The target was a TonB family protein from Phenylobacterium sp.

Target sequence: MDLIAASLLLQAATASLPGEVAEARWKRVPSAYERALAYPSQASKTRTAGQATLKCKINDIGAPAHCSVHSEAPAGYGFGKALMSLRSKMRFHAPKAGEDPWVLIAVRFDPDPRKALLIH

Starting minibinder sequence: MIEIFAFKFLDGDKVILYPADKPEGMSPEEYLRQIREMMEEFAEVYEEFRREREEEEEEEEEEA

All structures, and the effect of every change on binding, were computed rather than measured.

## Mutant 1

Lys14 to Glu, Leu32 to Arg and Phe49 to Leu were introduced into the starting design, giving a far weaker predicted binder. No reliable complex emerged. Originally, Lys14 paired with target Glu20, Leu32 grazed target Ala13, and Phe49 lay against target Lys55, Trp102, Val103 and Leu104. Repulsion from Glu20 and loss of the aromatic ring were both plausible causes. The starting sequence remained the working design.

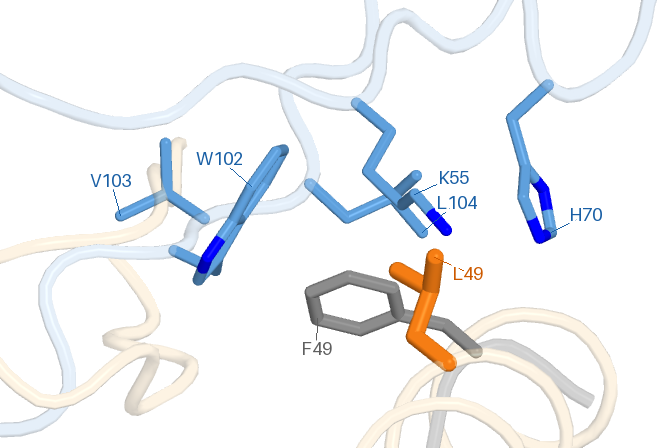
Phe49 to Leu, overlaid on the earlier pose, with the old side chain gray, the new one orange, and target Lys55, His70, Trp102, Val103 and Leu104 blue. Only one of the repeated predictions is pictured each time, with dashes for its possible hydrogen bonds; some don't hold up in repeat predictions, and the text doesn't count them.

## Mutant 2

The predicted outcome of Ala6 to Leu, Tyr31 to Leu and Gln34 to Tyr was improved engagement of the target. In the binder's first strand, Leu6 kept contact with target Trp26 and Phe92 and traded Ile105 for Val103, perhaps filling this hydrophobic patch more fully. In the helix, position 31 lost its hydrogen bond to target Glu23, while Tyr34 reached target Leu117. The binder shifted, adding backbone hydrogen bonds from Met1 and Ile2 to target Asp110 and Arg35, although its Glu3 lost a salt bridge to that arginine. No change could be credited alone, and all three entered the working design.

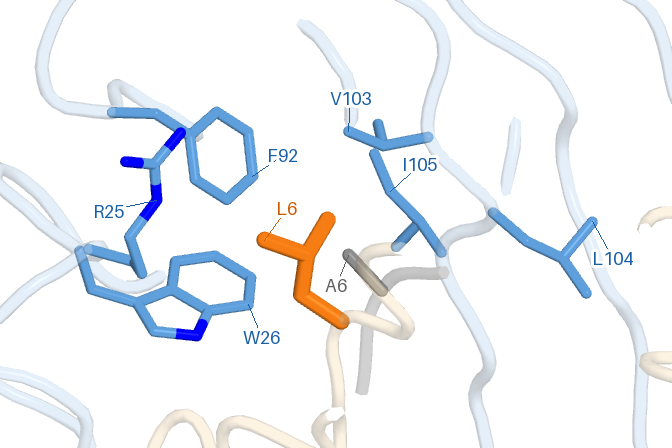
Ala6 to Leu beside target Trp26, Phe92, Val103 and Ile105.

## Mutant 3

The mutant carrying Ile35 to Thr and Met39 to Gln lost predicted affinity. Ile35, in the helix, had rested against target Leu9, whereas threonine only brushed target Pro18. Neither residue at position 39 held a steady contact. The pose moved, and binder Phe5 and Phe7 lost their packing against target Ala106 and Leu104, suggesting that a more polar helix unsettled the strand. Neither change was kept.

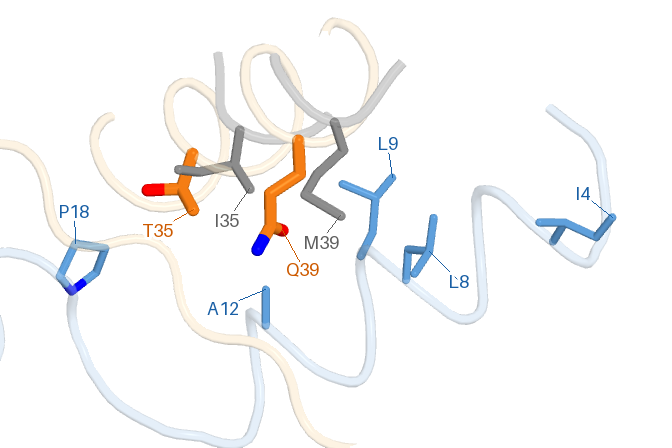
Ile35 to Thr and Met39 to Gln near target Leu8, Leu9 and Pro18.

## Mutant 4

Built with Ile4 to Gln, Phe5 to Glu and Leu32 to Trp, this mutant was modelled as far weaker than the working design. It could not be placed reliably and was dropped. Ile4 had sat among target Trp26, Pro30, Arg35, Met90 and Val107, Phe5 against target Ala106, and Leu32 against target Leu9 and Ala13. Polar side chains probably suited the strand's largely nonpolar surroundings poorly, though the bulky tryptophan may have contributed.

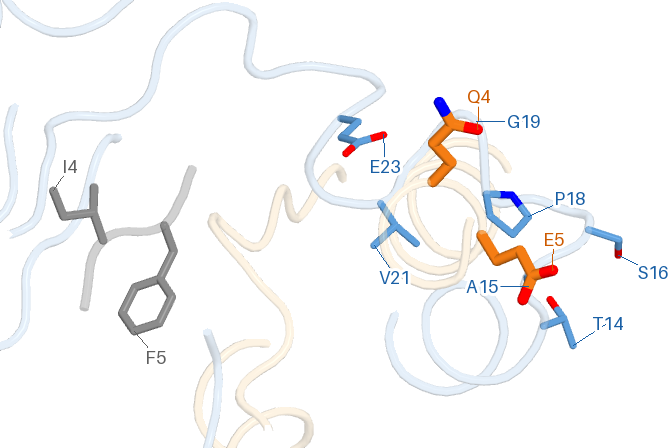
Ile4 to Gln and Phe5 to Glu, overlaid on the earlier pose, with target Pro18, Val21 and Glu23.

## Mutant 5

Ala20 to Glu resulted in a large loss of computed binding. This loop alanine had nestled against target Trp26 and Val29, and no dependable pose was found with glutamate. The hydrophobic spot apparently could not accommodate the added length, the charge or both, so alanine stayed.

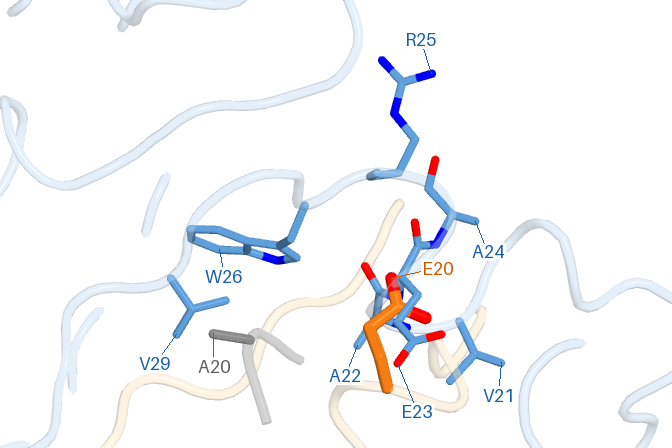
Ala20 to Glu, overlaid on the earlier pose, near target Trp26 and Val29.

## Mutant 6

With Phe5 to Ile and Glu41 to Gln, the binder lost predicted affinity. Ile5 preserved the backbone hydrogen bond to target Ala106 but not the packing against it. Gln41 replaced a salt bridge to target Arg108 with hydrogen bonds to that residue and target Gln51. The pose also shifted, separating binder Phe49 from target Trp102. Reduced packing may have mattered, but the changes were not separated, and both were discarded.

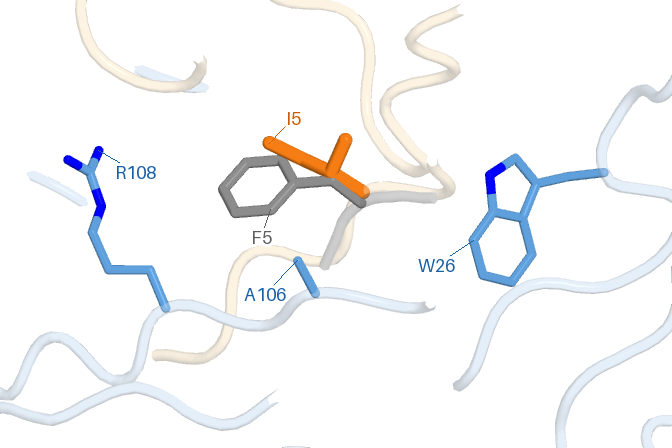
Phe5 to Ile with target Trp26, Ala106 and Arg108.

## Mutant 7

The Val15 to Thr mutant was built from the working design and was predicted to be the weaker binder. Both side chains, in the second strand, only skimmed target Leu8. Elsewhere, binder Phe49 lost contact with target His70, but the local contacts did not explain the result. Valine was retained.

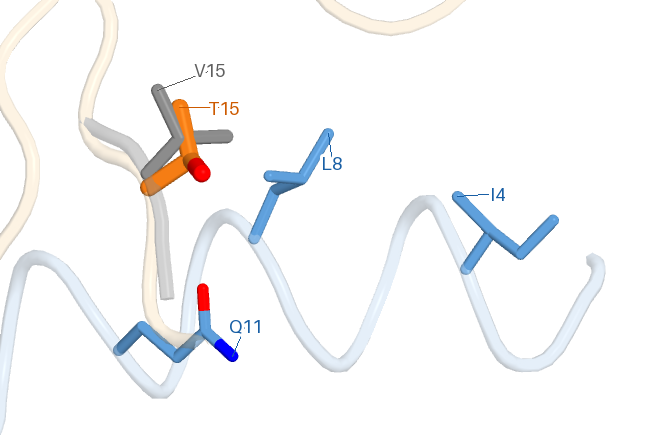
Val15 to Thr near target Ile4, Leu8 and Gln11.

## Mutant 8

The computed outcome of Asp21 to Glu, Glu24 to Tyr and Phe49 to Tyr was a large loss of engagement. The mutant had no trustworthy pose and was set aside. In the binder's loop, Asp21 had formed a salt bridge with target Arg35, while Glu24 had no steady partner. A longer acid may have disturbed that bridge, or the new hydroxyl at position 49 may have fitted poorly near target Trp102 and Leu104.

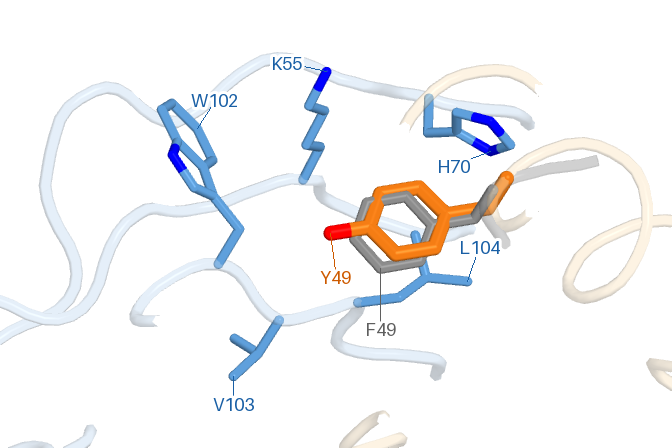
Phe49 to Tyr among target Lys55, His70, Trp102 and Leu104.

## Mutant 9

The Met1 to Ser mutant gained predicted affinity. Serine kept the backbone hydrogen bond to target Asp110 and gave up methionine's contact with target Ala116, while binder Met26 newly touched target Leu118. A smaller first residue may have let the target's C-terminal tail settle differently. Ser1 joined the working design.

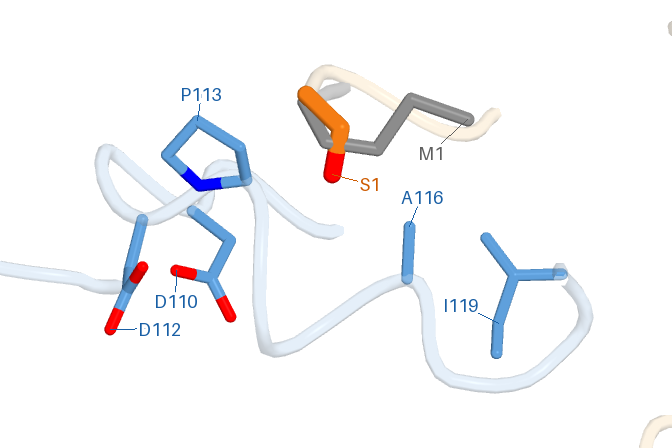
Met1 to Ser near target Asp110, Pro113 and Ala116.

## Mutant 10

Adding Lys14 to Arg and Met39 to Phe to the working design produced the stronger binder in the model. Neither old residue had a steady target contact at this stage. Arg14 formed a salt bridge with target Glu20, and Phe39 reached from the helix to target Leu17, Pro18 and Gly19. Binder Val15 and Leu17 also gained backbone hydrogen bonds to Glu20, with binder Ile16 resting against it. The changes seemed jointly to secure this target segment along the second strand, and both were carried forward.

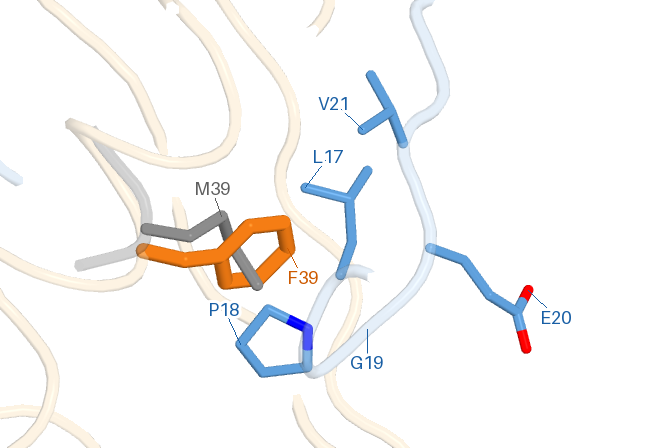
Met39 to Phe beside target Leu17, Pro18, Gly19 and Val21.

## Mutant 11

Ile4 to Leu with Glu48 to Lys brought an improvement in predicted engagement. Leu4 still touched target Trp26, Pro30, Arg35 and Val107, though no longer Met90. In the helix, Lys48 lay against target His70 as glutamate had. These contacts offered no clear reason for the gain. Both changes were adopted.

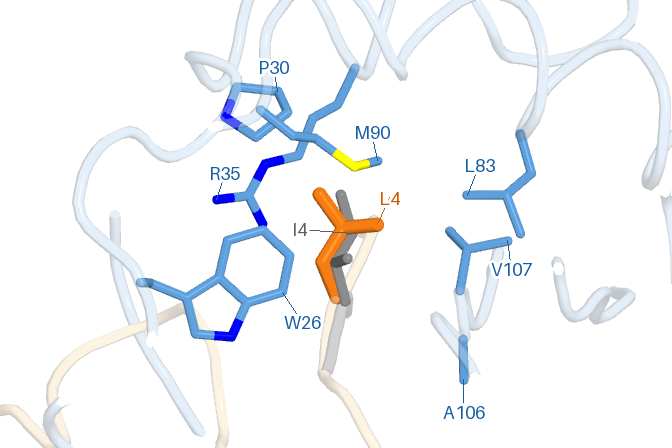
Ile4 to Leu among target Trp26, Pro30, Arg35, Met90 and Val107.

## Mutant 12

The mutant with Leu17 to Gly and Glu41 to Val lost predicted affinity sharply. It yielded no reliable complex and was rejected. Binder Leu17 had made backbone hydrogen bonds to target Glu20 and Ala22, and Glu41 a salt bridge to target Arg108. Glycine can form the same backbone bonds, but its flexibility may have destabilized the strand presenting them.

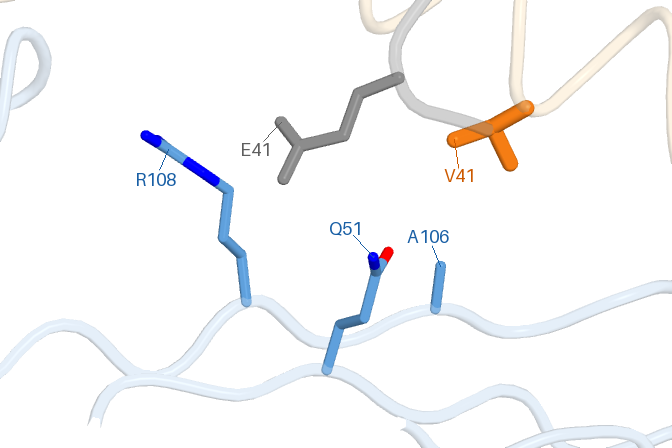
Glu41 to Val, overlaid on the earlier pose, near target Gln51, Ala106 and Arg108.

## Mutant 13

The Phe9 to Tyr mutant was computed to be neither stronger nor weaker than the working design. Neither ring, in the first strand, touched the target steadily. New contacts from binder Leu6 to target Ile105 and from binder Glu24 to target Ala116 brought no evident benefit, and Phe9 stayed.

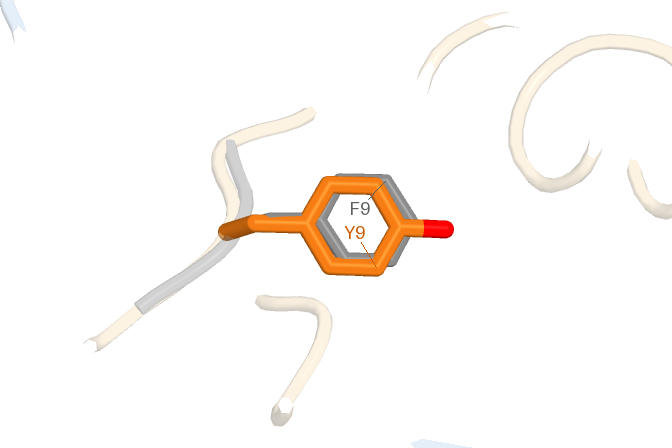
Phe9 to Tyr, with no target residue close enough to be drawn.

## Mutant 14

The modelled outcome of Ile2 to Phe, Leu17 to Trp and Phe39 to Leu was a large loss of binding. No convincing pose remained. Ile2 had fitted against target Arg35, Tyr39 and Phe109, Leu17 had paired with the target backbone, and Phe39 had covered target Leu17, Pro18, Gly19 and Val21. Crowding in the strands or reduced coverage by the helix could have been responsible. None was kept.

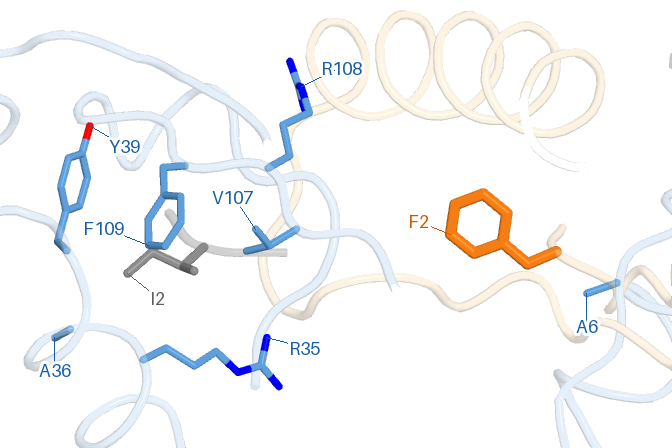
Ile2 to Phe, overlaid on the earlier pose, near target Arg35, Tyr39 and Phe109.

## Mutant 15

With Lys8 to Arg and Phe42 to Ile, predicted affinity fell steeply. Arg8 retained the salt bridge to target Glu99 but lost the hydrogen bond to target Asp100 and contact with Val103, and lay near the like charge of target Arg25. Ile42 held none of the ring's contacts with target Gln51, Thr53 and Ala106, probably for lack of reach. The binder shifted, and its Arg14 parted from target Glu20. The working design was unchanged.

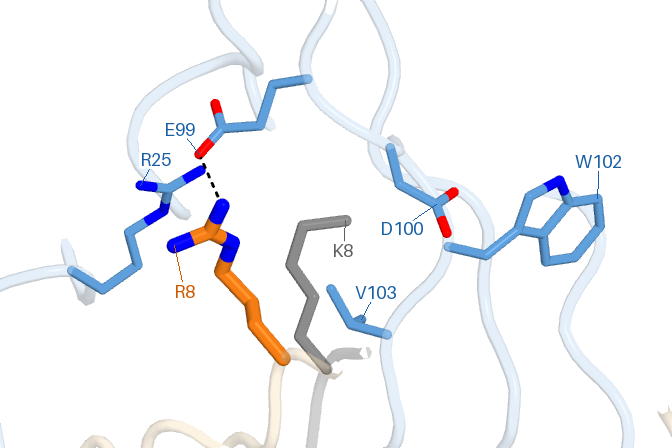
Lys8 to Arg near target Arg25, Glu99, Asp100 and Val103.

## Mutant 16

Built with Val15 to Leu and Glu41 to Val, this mutant was expected to bind about as well as the working design. Leu15 kept the backbone bond to target Glu20 and added contact with Gly19. Val41 still touched target Arg108, without a salt bridge. Unless Leu15 compensated, that bridge was dispensable, pointing to glycine as the likelier problem in mutant 12. Neither change was adopted.

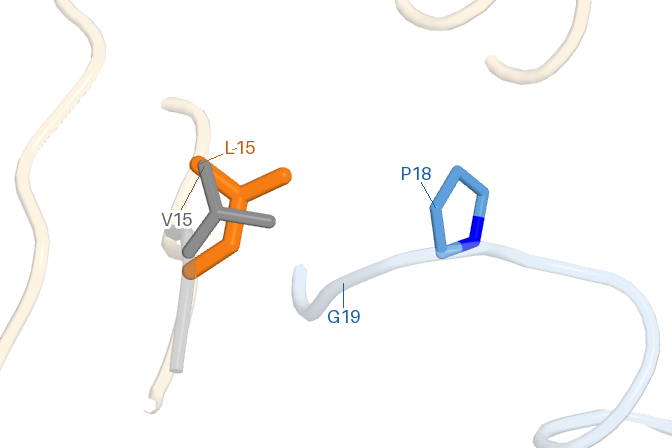
Val15 to Leu beside target Pro18 and Gly19.

## Mutant 17

Ile2 to His with Leu17 to His led to a large loss of predicted engagement. The complex could not be modelled reliably, and the mutant was discarded. Polar rings may have fitted poorly against target Tyr39 and Phe109 or disturbed pairing with target Glu20 and Ala22, but neither position was tested alone.

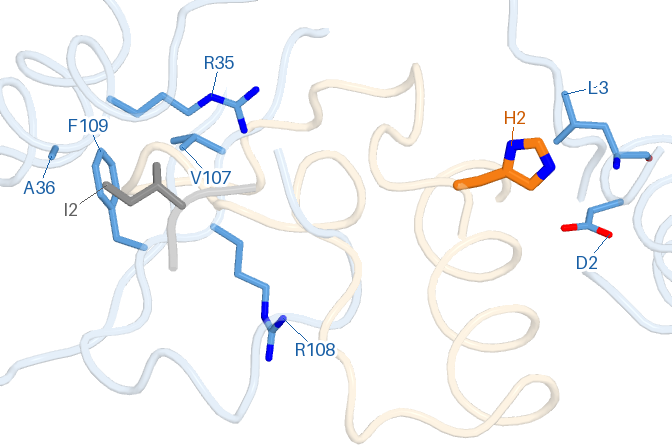
Ile2 to His, overlaid on the earlier pose, near target Arg35, Val107 and Phe109.

## Final design and target preferences

The best design was mutant 11, predicted to bind far better than the start, with a confidently modelled interface. It carried Met1 to Ser, Ile4 to Leu, Ala6 to Leu, Lys14 to Arg, Tyr31 to Leu, Gln34 to Tyr, Met39 to Phe and Glu48 to Lys.

Final sequence: SIELFLFKFLDGDRVILYPADKPEGMSPEELLRYIREMFEEFAEVYEKFRREREEEEEEEEEEA

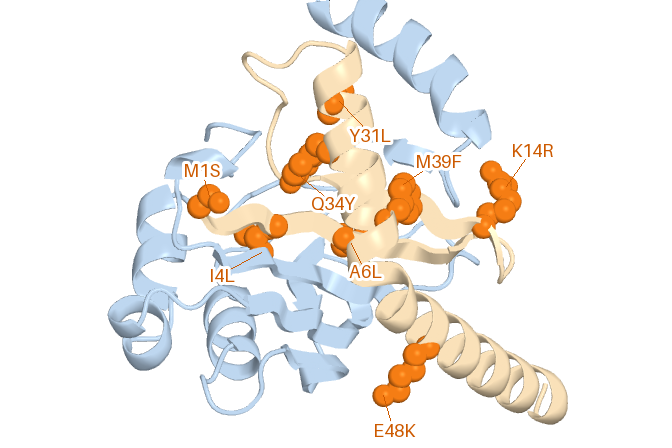
The final complex, with the target pale blue, the binder pale orange, and side chains that differ from the start as orange spheres.

The predictions favored two binder strands paired with the target backbone, one along target Leu104 to Asp110 and the other at Glu20 and Ala22. They favored aliphatic side chains at binder positions 2, 4 and 6, facing the surface around target Tyr39, Trp26 and Phe92, together with leucine at 17, a nonpolar residue at 15, and small residues at 1 and 20. Binder Lys8 and Arg14 complemented target Glu99 and Glu20. In the helix, phenylalanines at 39, 42 and 49 covered the patches around target Pro18, Thr53 and Trp102, while the charge at 41 appeared less important.

The predictions argued most directly against glutamate at binder position 20 and threonine at 15. On the less certain evidence of combined changes, they also disfavored polar residues at 4, 5 and 35, rings at 2 and 17, glycine at 17, arginine at 8, an acid at 14, and replacement of the helix's interface phenylalanines.